# Shaping a minibinder for Trichococcus FliT

Our target was the flagellar protein FliT from Trichococcus.

Target sequence: MQNADFAKERLDVLLEMKQLFDSWDGTATHGIKVIEKNKEHIASLQKFDSVEGMSPFSKSENELLIQVIQKQKLVMYTLRNNKEELLQQAKKVNQKSRIIESYINMKKTPVFVDRGM

Starting minibinder: SDESRYAELAIEEFKDDPEVVKLLKKLLKLLKKAQREGGASPKLQKKIDEVEAELEKAMSEDDWRKFLYIRFTELQKVIEEEIKEIFNE

In silico complex, binder last:
Amino acid sequence: MQNADFAKERLDVLLEMKQLFDSWDGTATHGIKVIEKNKEHIASLQKFDSVEGMSPFSKSENELLIQVIQKQKLVMYTLRNNKEELLQQAKKVNQKSRIIESYINMKKTPVFVDRGM
Amino acid sequence: SDESRYAELAIEEFKDDPEVVKLLKKLLKLLKKAQREGGASPKLQKKIDEVEAELEKAMSEDDWRKFLYIRFTELQKVIEEEIKEIFNE
């Protein structure tokens, strides 16, 4: 595969990333989903780190990256501004999970391993 | 989470360029001050912006692009860590 083809793929990933952040509705909840989806784009970008002779980012690619960084900051500040509400949502989920797990343990005693994520 | 982490990684990445390292250490001090104060005041943010402008002038275009990539990837990680802290994941 030619380096010019890899450069085109890299540009397409950056354009998709910009589109993802442009689609953000400004809410904390959607911001979390945007950040989670962006993991896939970062993984795609990191594939190019092993390509020998890969060109440096062009000026237009850097402009896309700067725009994404600005949106990342806005998402971060939005999460921080909504942290108390998000913590209350997390508390409700944890309470629900503990009740369900206690109920399962009373009726059956399955052992499962939580790997995190 | 630590918003200054990208400056620490950049210091290691550009360790062979004393002028860039000097500016990155200045940036790191300003970022840590902002973190201790719960965010950058307008005056502190202006100083941060000025150091970043000096960095862009001191760096080759290749190095500036690498620095932006470090900022981008570290900022993503910081946000992911904050999400995990909120949801205990």

Every structure and binding effect here was predicted rather than measured, and any of them could be mistaken.

## The binding helix and the N-terminal loop

We begin with Leu68Phe+Arg71Met+Phe72Tyr+Ile83Leu, which was predicted to weaken binding greatly. All four mutations sat on the binder's fourth helix, its main binding surface. Phe72 had nestled among the target's Met17, Ile42, Leu45, Leu65, Val68 and Ile69, but tyrosine kept only Ile42, and the binder shifted. Its hydroxyl may have suited that oily pocket poorly, although we cannot separate its effect from the other changes.

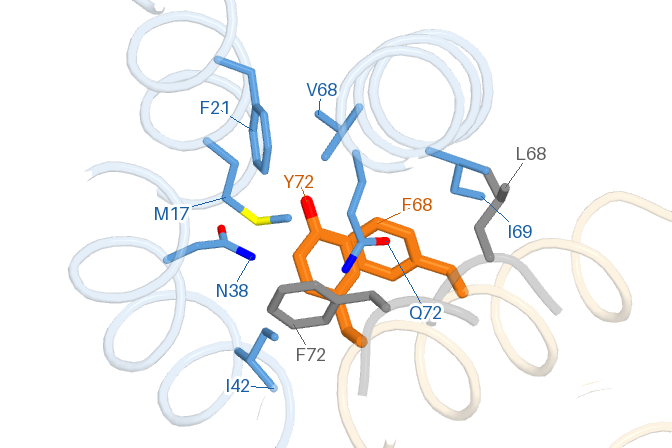
Phe72Tyr and Leu68Phe near the target's Met17, Ile42 and Ile69, with the old binder laid onto the new pose, old side chains gray, new ones orange and target residues blue. Each close-up shows one of several predicted models, with close polar atoms joined by dashes; only those that persist from model to model count as bonds in the text.

Glu3Pro gave a poorer predicted binder. From the binder's N-terminal loop, Glu3 had rested against the target's Met76 and formed a salt bridge with its Arg80. Proline, short and uncharged, made no lasting contact, so losing those interactions was the likely cost.

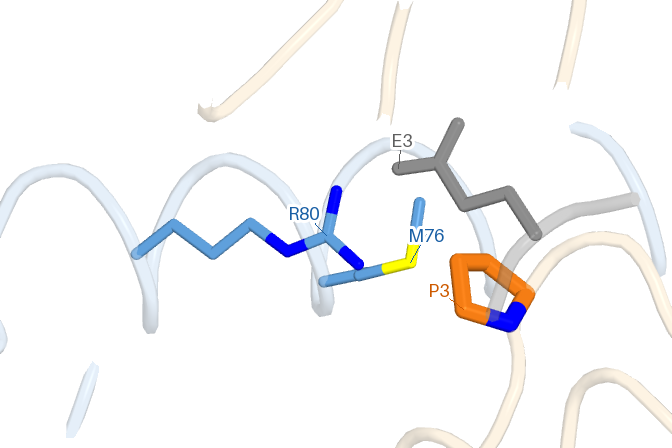
Glu3Pro beside the target's Met76 and Arg80.

With Asp62Ile+Arg65Asn+Tyr69Arg+Ile79Met, predicted binding was sharply reduced. The binder's Asp62, Arg65 and Tyr69 had met the target's loop at Pro56 and Phe57, while Ile79 lay against the target's Ile35, Gln72 and Met76. This variant could not be placed reliably on the target, so we have no new contacts to tell us which mutation mattered.

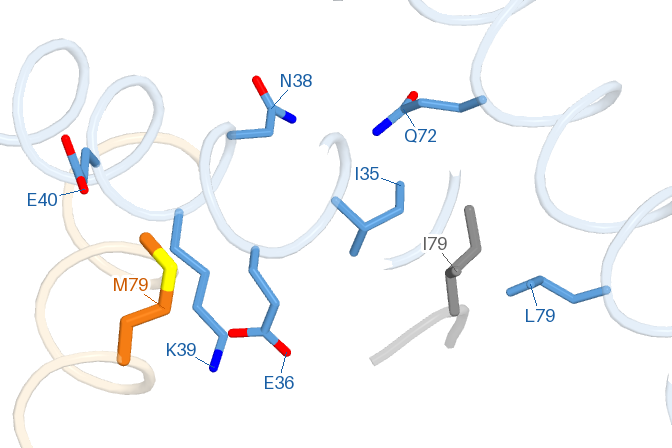
Ile79Met near the target's Ile35, Gln72 and Leu79, with the variant laid onto the earlier design's pose.

Arg71Lys+Phe72Leu+Leu75Gln+Glu89Gln was predicted to strengthen binding. The smaller Leu72 still reached the target's Met17, Ile42 and Ile69. Where Leu75 had offered only packing, Gln75 hydrogen-bonded to the target's Gln72 and the backbone of its Ile69. Arg71 had held a positive charge near the target's Lys73, whereas lysine, though also positive, leaned on the target's Ile69. Gln89 only grazed the target.

The new hydrogen bonds were a plausible benefit, but no mutation was tested alone. All four were carried forward in the best design so far.

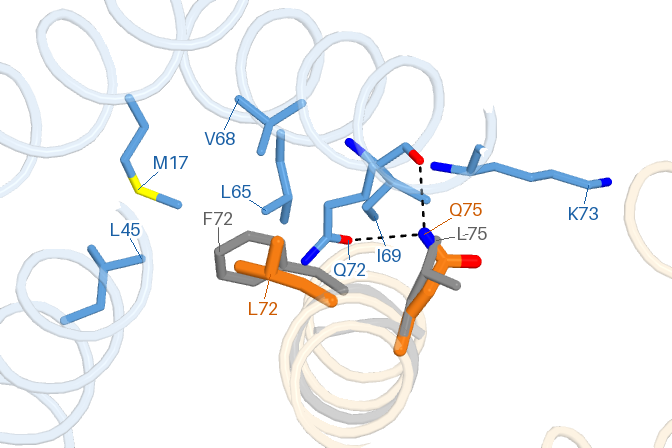
Phe72Leu and Leu75Gln among the target's Met17, Ile69, Gln72 and Lys73.

## The rim of the interface

On that background, Ser1Ala+Leu68Ala+Tyr69Phe+Glu82Lys left predicted binding about the same. Ala68 kept the target's Leu65 but let go of its Ile66 and Ile69. Phe69 gave up tyrosine's hydrogen bonds to the target's Gln46 and Asp49 while adding packing against its Phe57 and Leu65. Lys82 lost a salt bridge to the target's Arg80, and position 1 hardly participated. Gains may have offset losses.

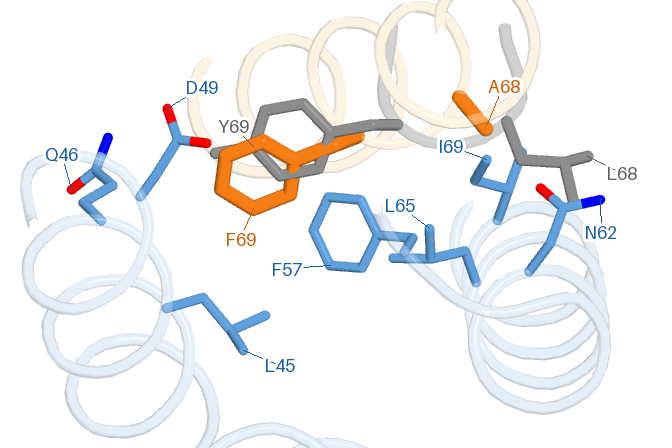
Tyr69Phe and Leu68Ala beside the target's Leu45, Asp49, Phe57 and Leu65.

Arg65Ile was expected neither to help nor to hurt. Both side chains lay against Phe57 in the target's loop, which suggests that a hydrocarbon surface was enough there and the charge was dispensable.

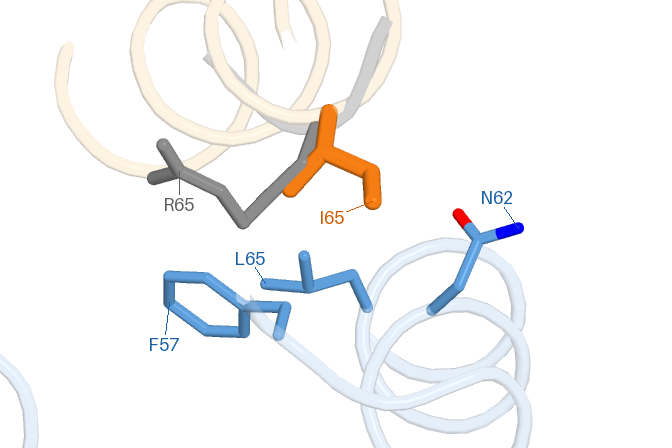
Arg65Ile near the target's Phe57, Asn62 and Leu65.

Reversing a charge with Glu3Arg reduced predicted binding. As with proline, the packing against the target's Met76 and the salt bridge to its Arg80 disappeared. A positive side chain presumably had little reason to settle beside another.

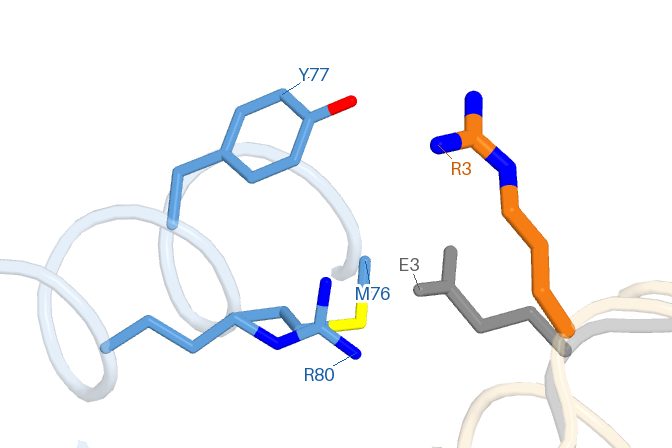
Glu3Arg with the target's Met76, Tyr77 and Arg80.

Now take Glu3Gln+Asp62Thr+Tyr69Phe+Phe87Val, for which predicted binding was essentially unchanged. Gln3 also lost the salt bridge, so that bridge was not indispensable. Thr62 had no stable contact, Phe69 again reached the target's Phe57 and Leu65, and Val87 kept the target's Ile32 while exchanging its Ala90 for Ala28. Perhaps glutamine was a gentler replacement, or the other mutations compensated.

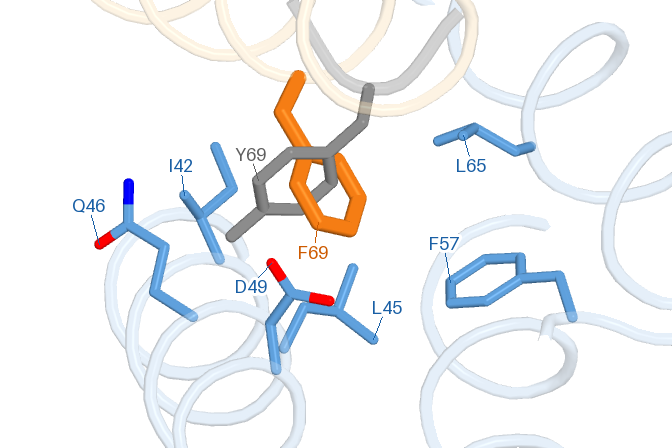
Tyr69Phe among the target's Leu45, Asp49, Phe57 and Leu65.

## Along the groove to the C-terminus

Glu61Ser+Leu68Val+Ile79Leu+Ile83Phe was expected to hurt. Ser61 stayed peripheral, Val68 lost the target's Ile66, and Leu79 added its Val75. Phe83 kept isoleucine's partners and reached further, including to the target's Trp24 and Ala28. Meanwhile, the binder's Gln75 lost its hydrogen bonds. Notice that wider contact did not mean a better design: the added bulk may have disturbed the fit nearby.

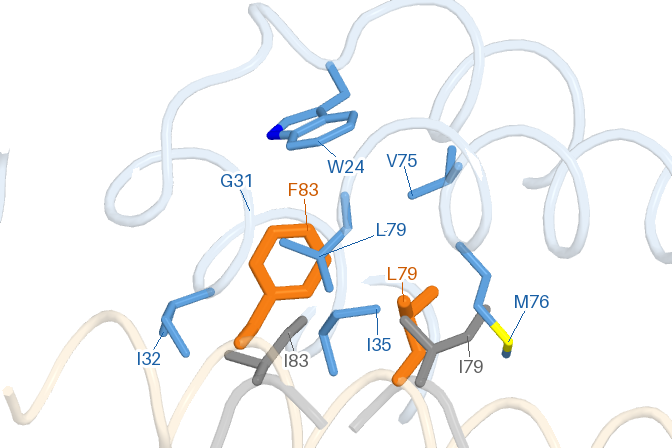
Ile83Phe and Ile79Leu among the target's Trp24, Ile32, Ile35, Val75 and Leu79.

Predicted binding was also reduced by Glu61Leu+Lys71Ser+Gln75Trp+Gln76Tyr. The binder's Gln75 had hydrogen-bonded to the target's Ile69 backbone and Gln72, and its neighbour Gln76 to the target's Ile35 backbone, Asn38 and Gln72. The aromatic replacements lay against the target but made none of those bonds, a likely reason for the decline. Ser71 also loosened contact with the target's Ile69, and Leu61 found no partner.

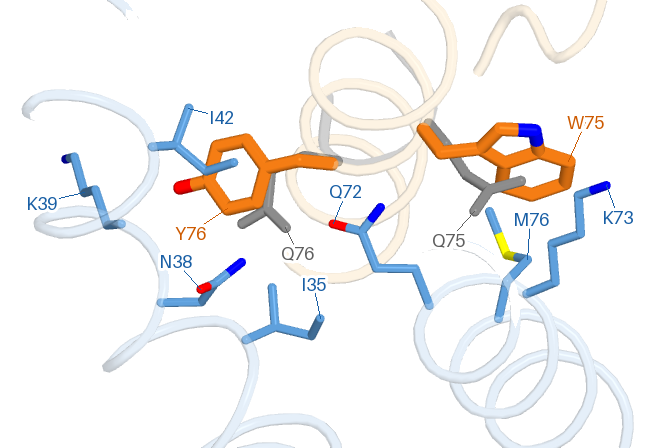
Gln76Tyr and Gln75Trp beside the target's Ile35, Asn38, Gln72 and Lys73.

At the binder's C-terminus, Gln89Trp made little difference to predicted binding. Glutamine had brushed the target's Leu87, and tryptophan merely brushed its Asn94. The large ring apparently found nowhere to bury itself.

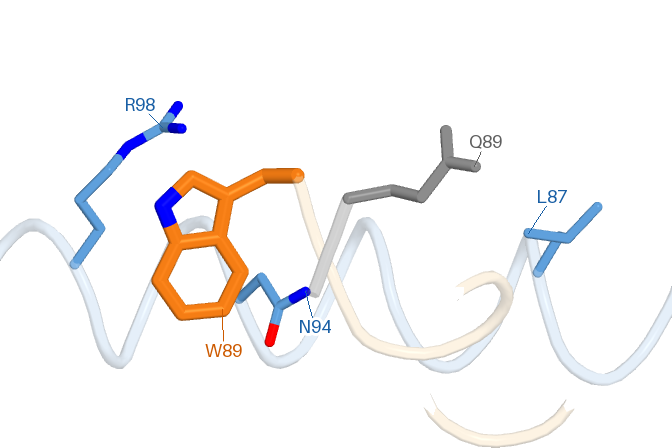
Gln89Trp near the target's Leu87, Asn94 and Arg98.

Glu3Ala+Glu61Asp+Leu72Lys+Ile86Glu was a far poorer predicted binder. No dependable arrangement of the complex emerged, so we can reason only from the old contacts. Leu72 had occupied the pocket by the target's Met17, and Ile86 had rested on the target's Lys83, Leu86 and Leu87. Putting charges at those largely hydrophobic sites was probably costly, and Ala3 could not keep the salt bridge.

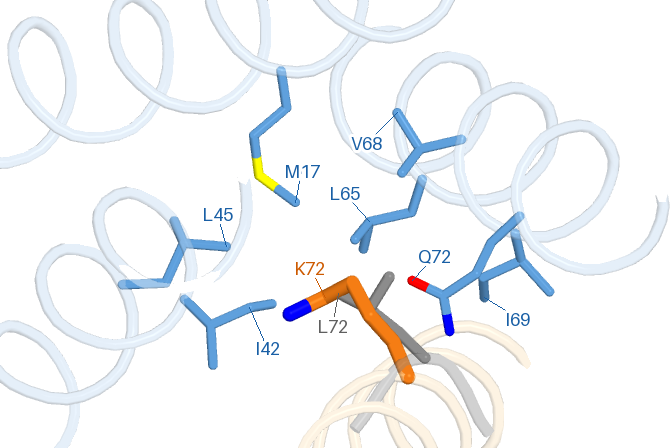
Leu72Lys with the target's Met17, Ile42, Leu65 and Ile69.

Trp64Met+Leu68Trp+Val78Tyr+Glu82Tyr had predicted binding on a par with the best design so far. Position 64 remained marginal, and Trp68 held the target's Ile66 and Ile69 without its Leu65. Tyr82 traded the salt bridge for packing against the target's Met76, Leu79 and Arg80, while Tyr78, reaching further than valine, hydrogen-bonded to that arginine. One way of engaging this patch seemed to substitute for another.

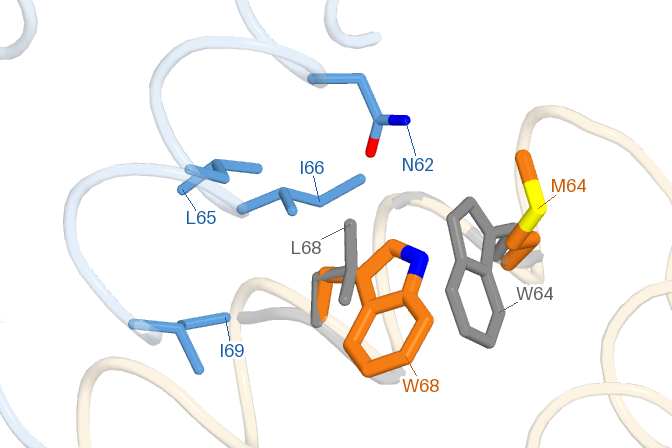
Leu68Trp and Trp64Met beside the target's Asn62, Leu65, Ile66 and Ile69.

Leu68Phe+Tyr69Asn+Lys71Glu+Val78Asp was expected to hurt severely. Phe68 spread onto the target's Asn62 and Tyr103, but Asn69 lost tyrosine's hold on the target's Leu45, Gln46 and Asp49. Glu71 stayed against the target's Ile69, and Asp78 engaged nothing. The binder moved, and its Glu3 salt bridge broke. Both variants containing Phe68 had shifted, which is suggestive, though neither isolated it.

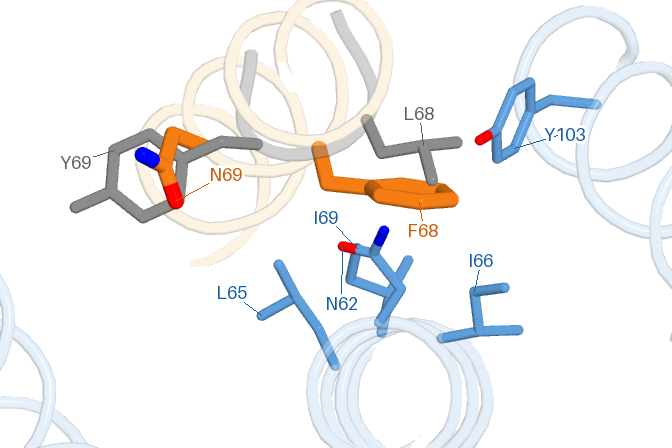
Leu68Phe and Tyr69Asn near the target's Leu65, Ile66, Ile69 and Tyr103, with the old binder laid onto the new pose.

## The patch around the target's Ile35

The single mutation Ile79Lys was predicted to weaken binding drastically. Lysine still lay between the target's Ile35 and Met76, as isoleucine had, but brought a charge into hydrophobic surroundings. One helical turn away, the binder's Gln75 lost its hydrogen bonds. The cost of stripping water from that charge, together with the lost bonds, could explain the result.

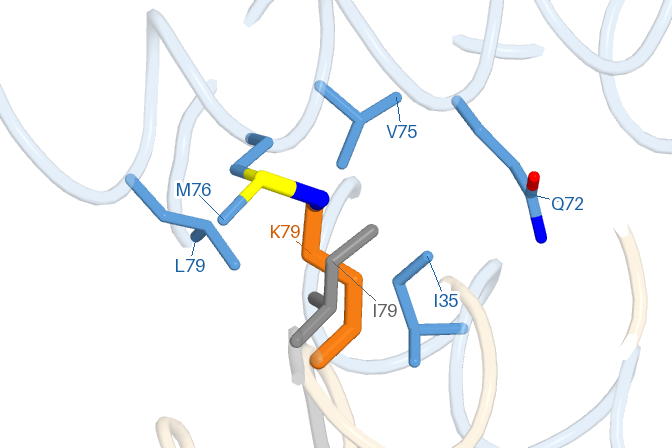
Ile79Lys among the target's Ile35, Gln72 and Met76.

At the same position, Ile79Val improved predicted binding. Valine, one carbon smaller, kept the target's Ile35 and Met76 while releasing its Gln72. Further away, the binder's Arg65 gained a hydrogen bond to the target's Phe57 backbone and contact with its Ser58 and Lys59. A compact hydrophobic residue may have let the helix sit more comfortably, although the contacts alone did not settle this. Val79 was carried forward in the best design so far.

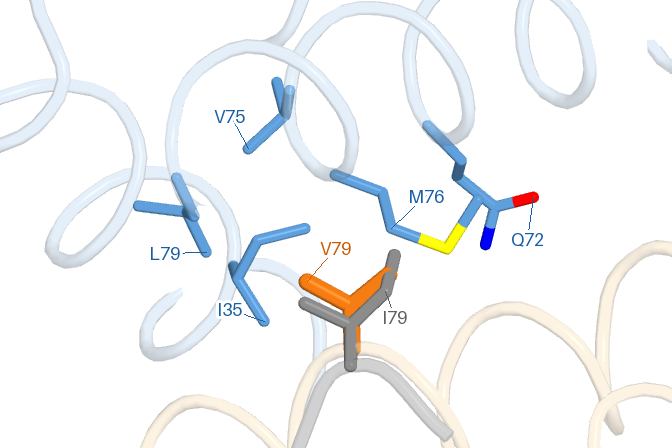
Ile79Val among the target's Ile35, Gln72 and Met76.

Gln76His produced a poorer predicted binder. Histidine pressed against the target's Ile35, Asn38, Lys39 and Ile42, but lacked glutamine's hydrogen bonds to the Ile35 backbone and Asn38. Tyrosine had lost those same bonds, so this site appeared to prefer the reach and geometry of a flexible amide over a ring.

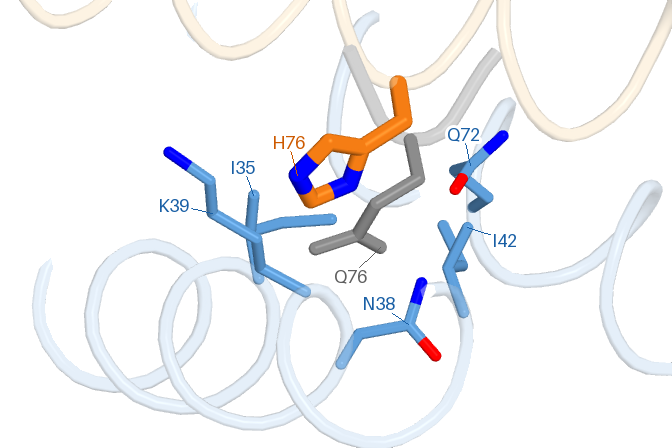
Gln76His beside the target's Ile35, Asn38, Lys39 and Ile42.

## The interface as a whole

The best design overall carried Arg71Lys+Phe72Leu+Leu75Gln+Ile79Val+Glu89Gln. It was a far better predicted binder than the start, with a confidently modelled interface.

Final sequence: SDESRYAELAIEEFKDDPEVVKLLKKLLKLLKKAQREGGASPKLQKKIDEVEAELEKAMSEDDWRKFLYIKLTEQQKVVEEEIKEIFNQ

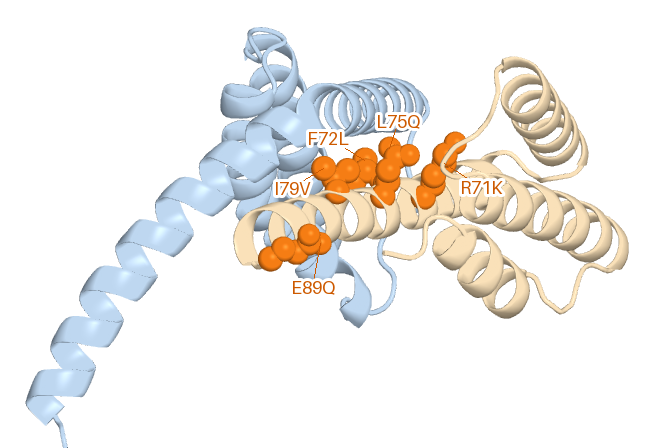
The whole final complex, with the target pale blue, the binder pale orange and side chains that differ from the start as orange spheres.

So what did this target want? The predictions favored a helix with modestly sized hydrophobic side chains along its buried face: Leu72 in the pocket by the target's Met17, Val79 between the target's Ile35 and Met76, and Ile83 and Ile86 continuing the stripe. The evidence was cleanest at binder position 79, where valine outdid isoleucine and lysine fared far worse. The other three positions were changed only in combinations.

Beside that stripe, the predictions favored hydrogen-bonding glutamines at binder positions 75 and 76, the first facing the target's Ile69 backbone and Gln72, the second its Ile35 backbone and Asn38. Only position 76 had support from a single mutation. They also favored glutamate at binder position 3, opposite the target's Arg80, although glutamine was tolerated in one combination. Binder positions 65 and 89 were more forgiving, as was 82 within combinations, and position 69 appeared to accept either tyrosine or phenylalanine.

What the predictions counselled against was charge on the buried face, large rings in place of the glutamines, and proline or arginine at binder position 3. Extra bulk deserved caution too, since touching more of this target did not by itself improve predicted binding.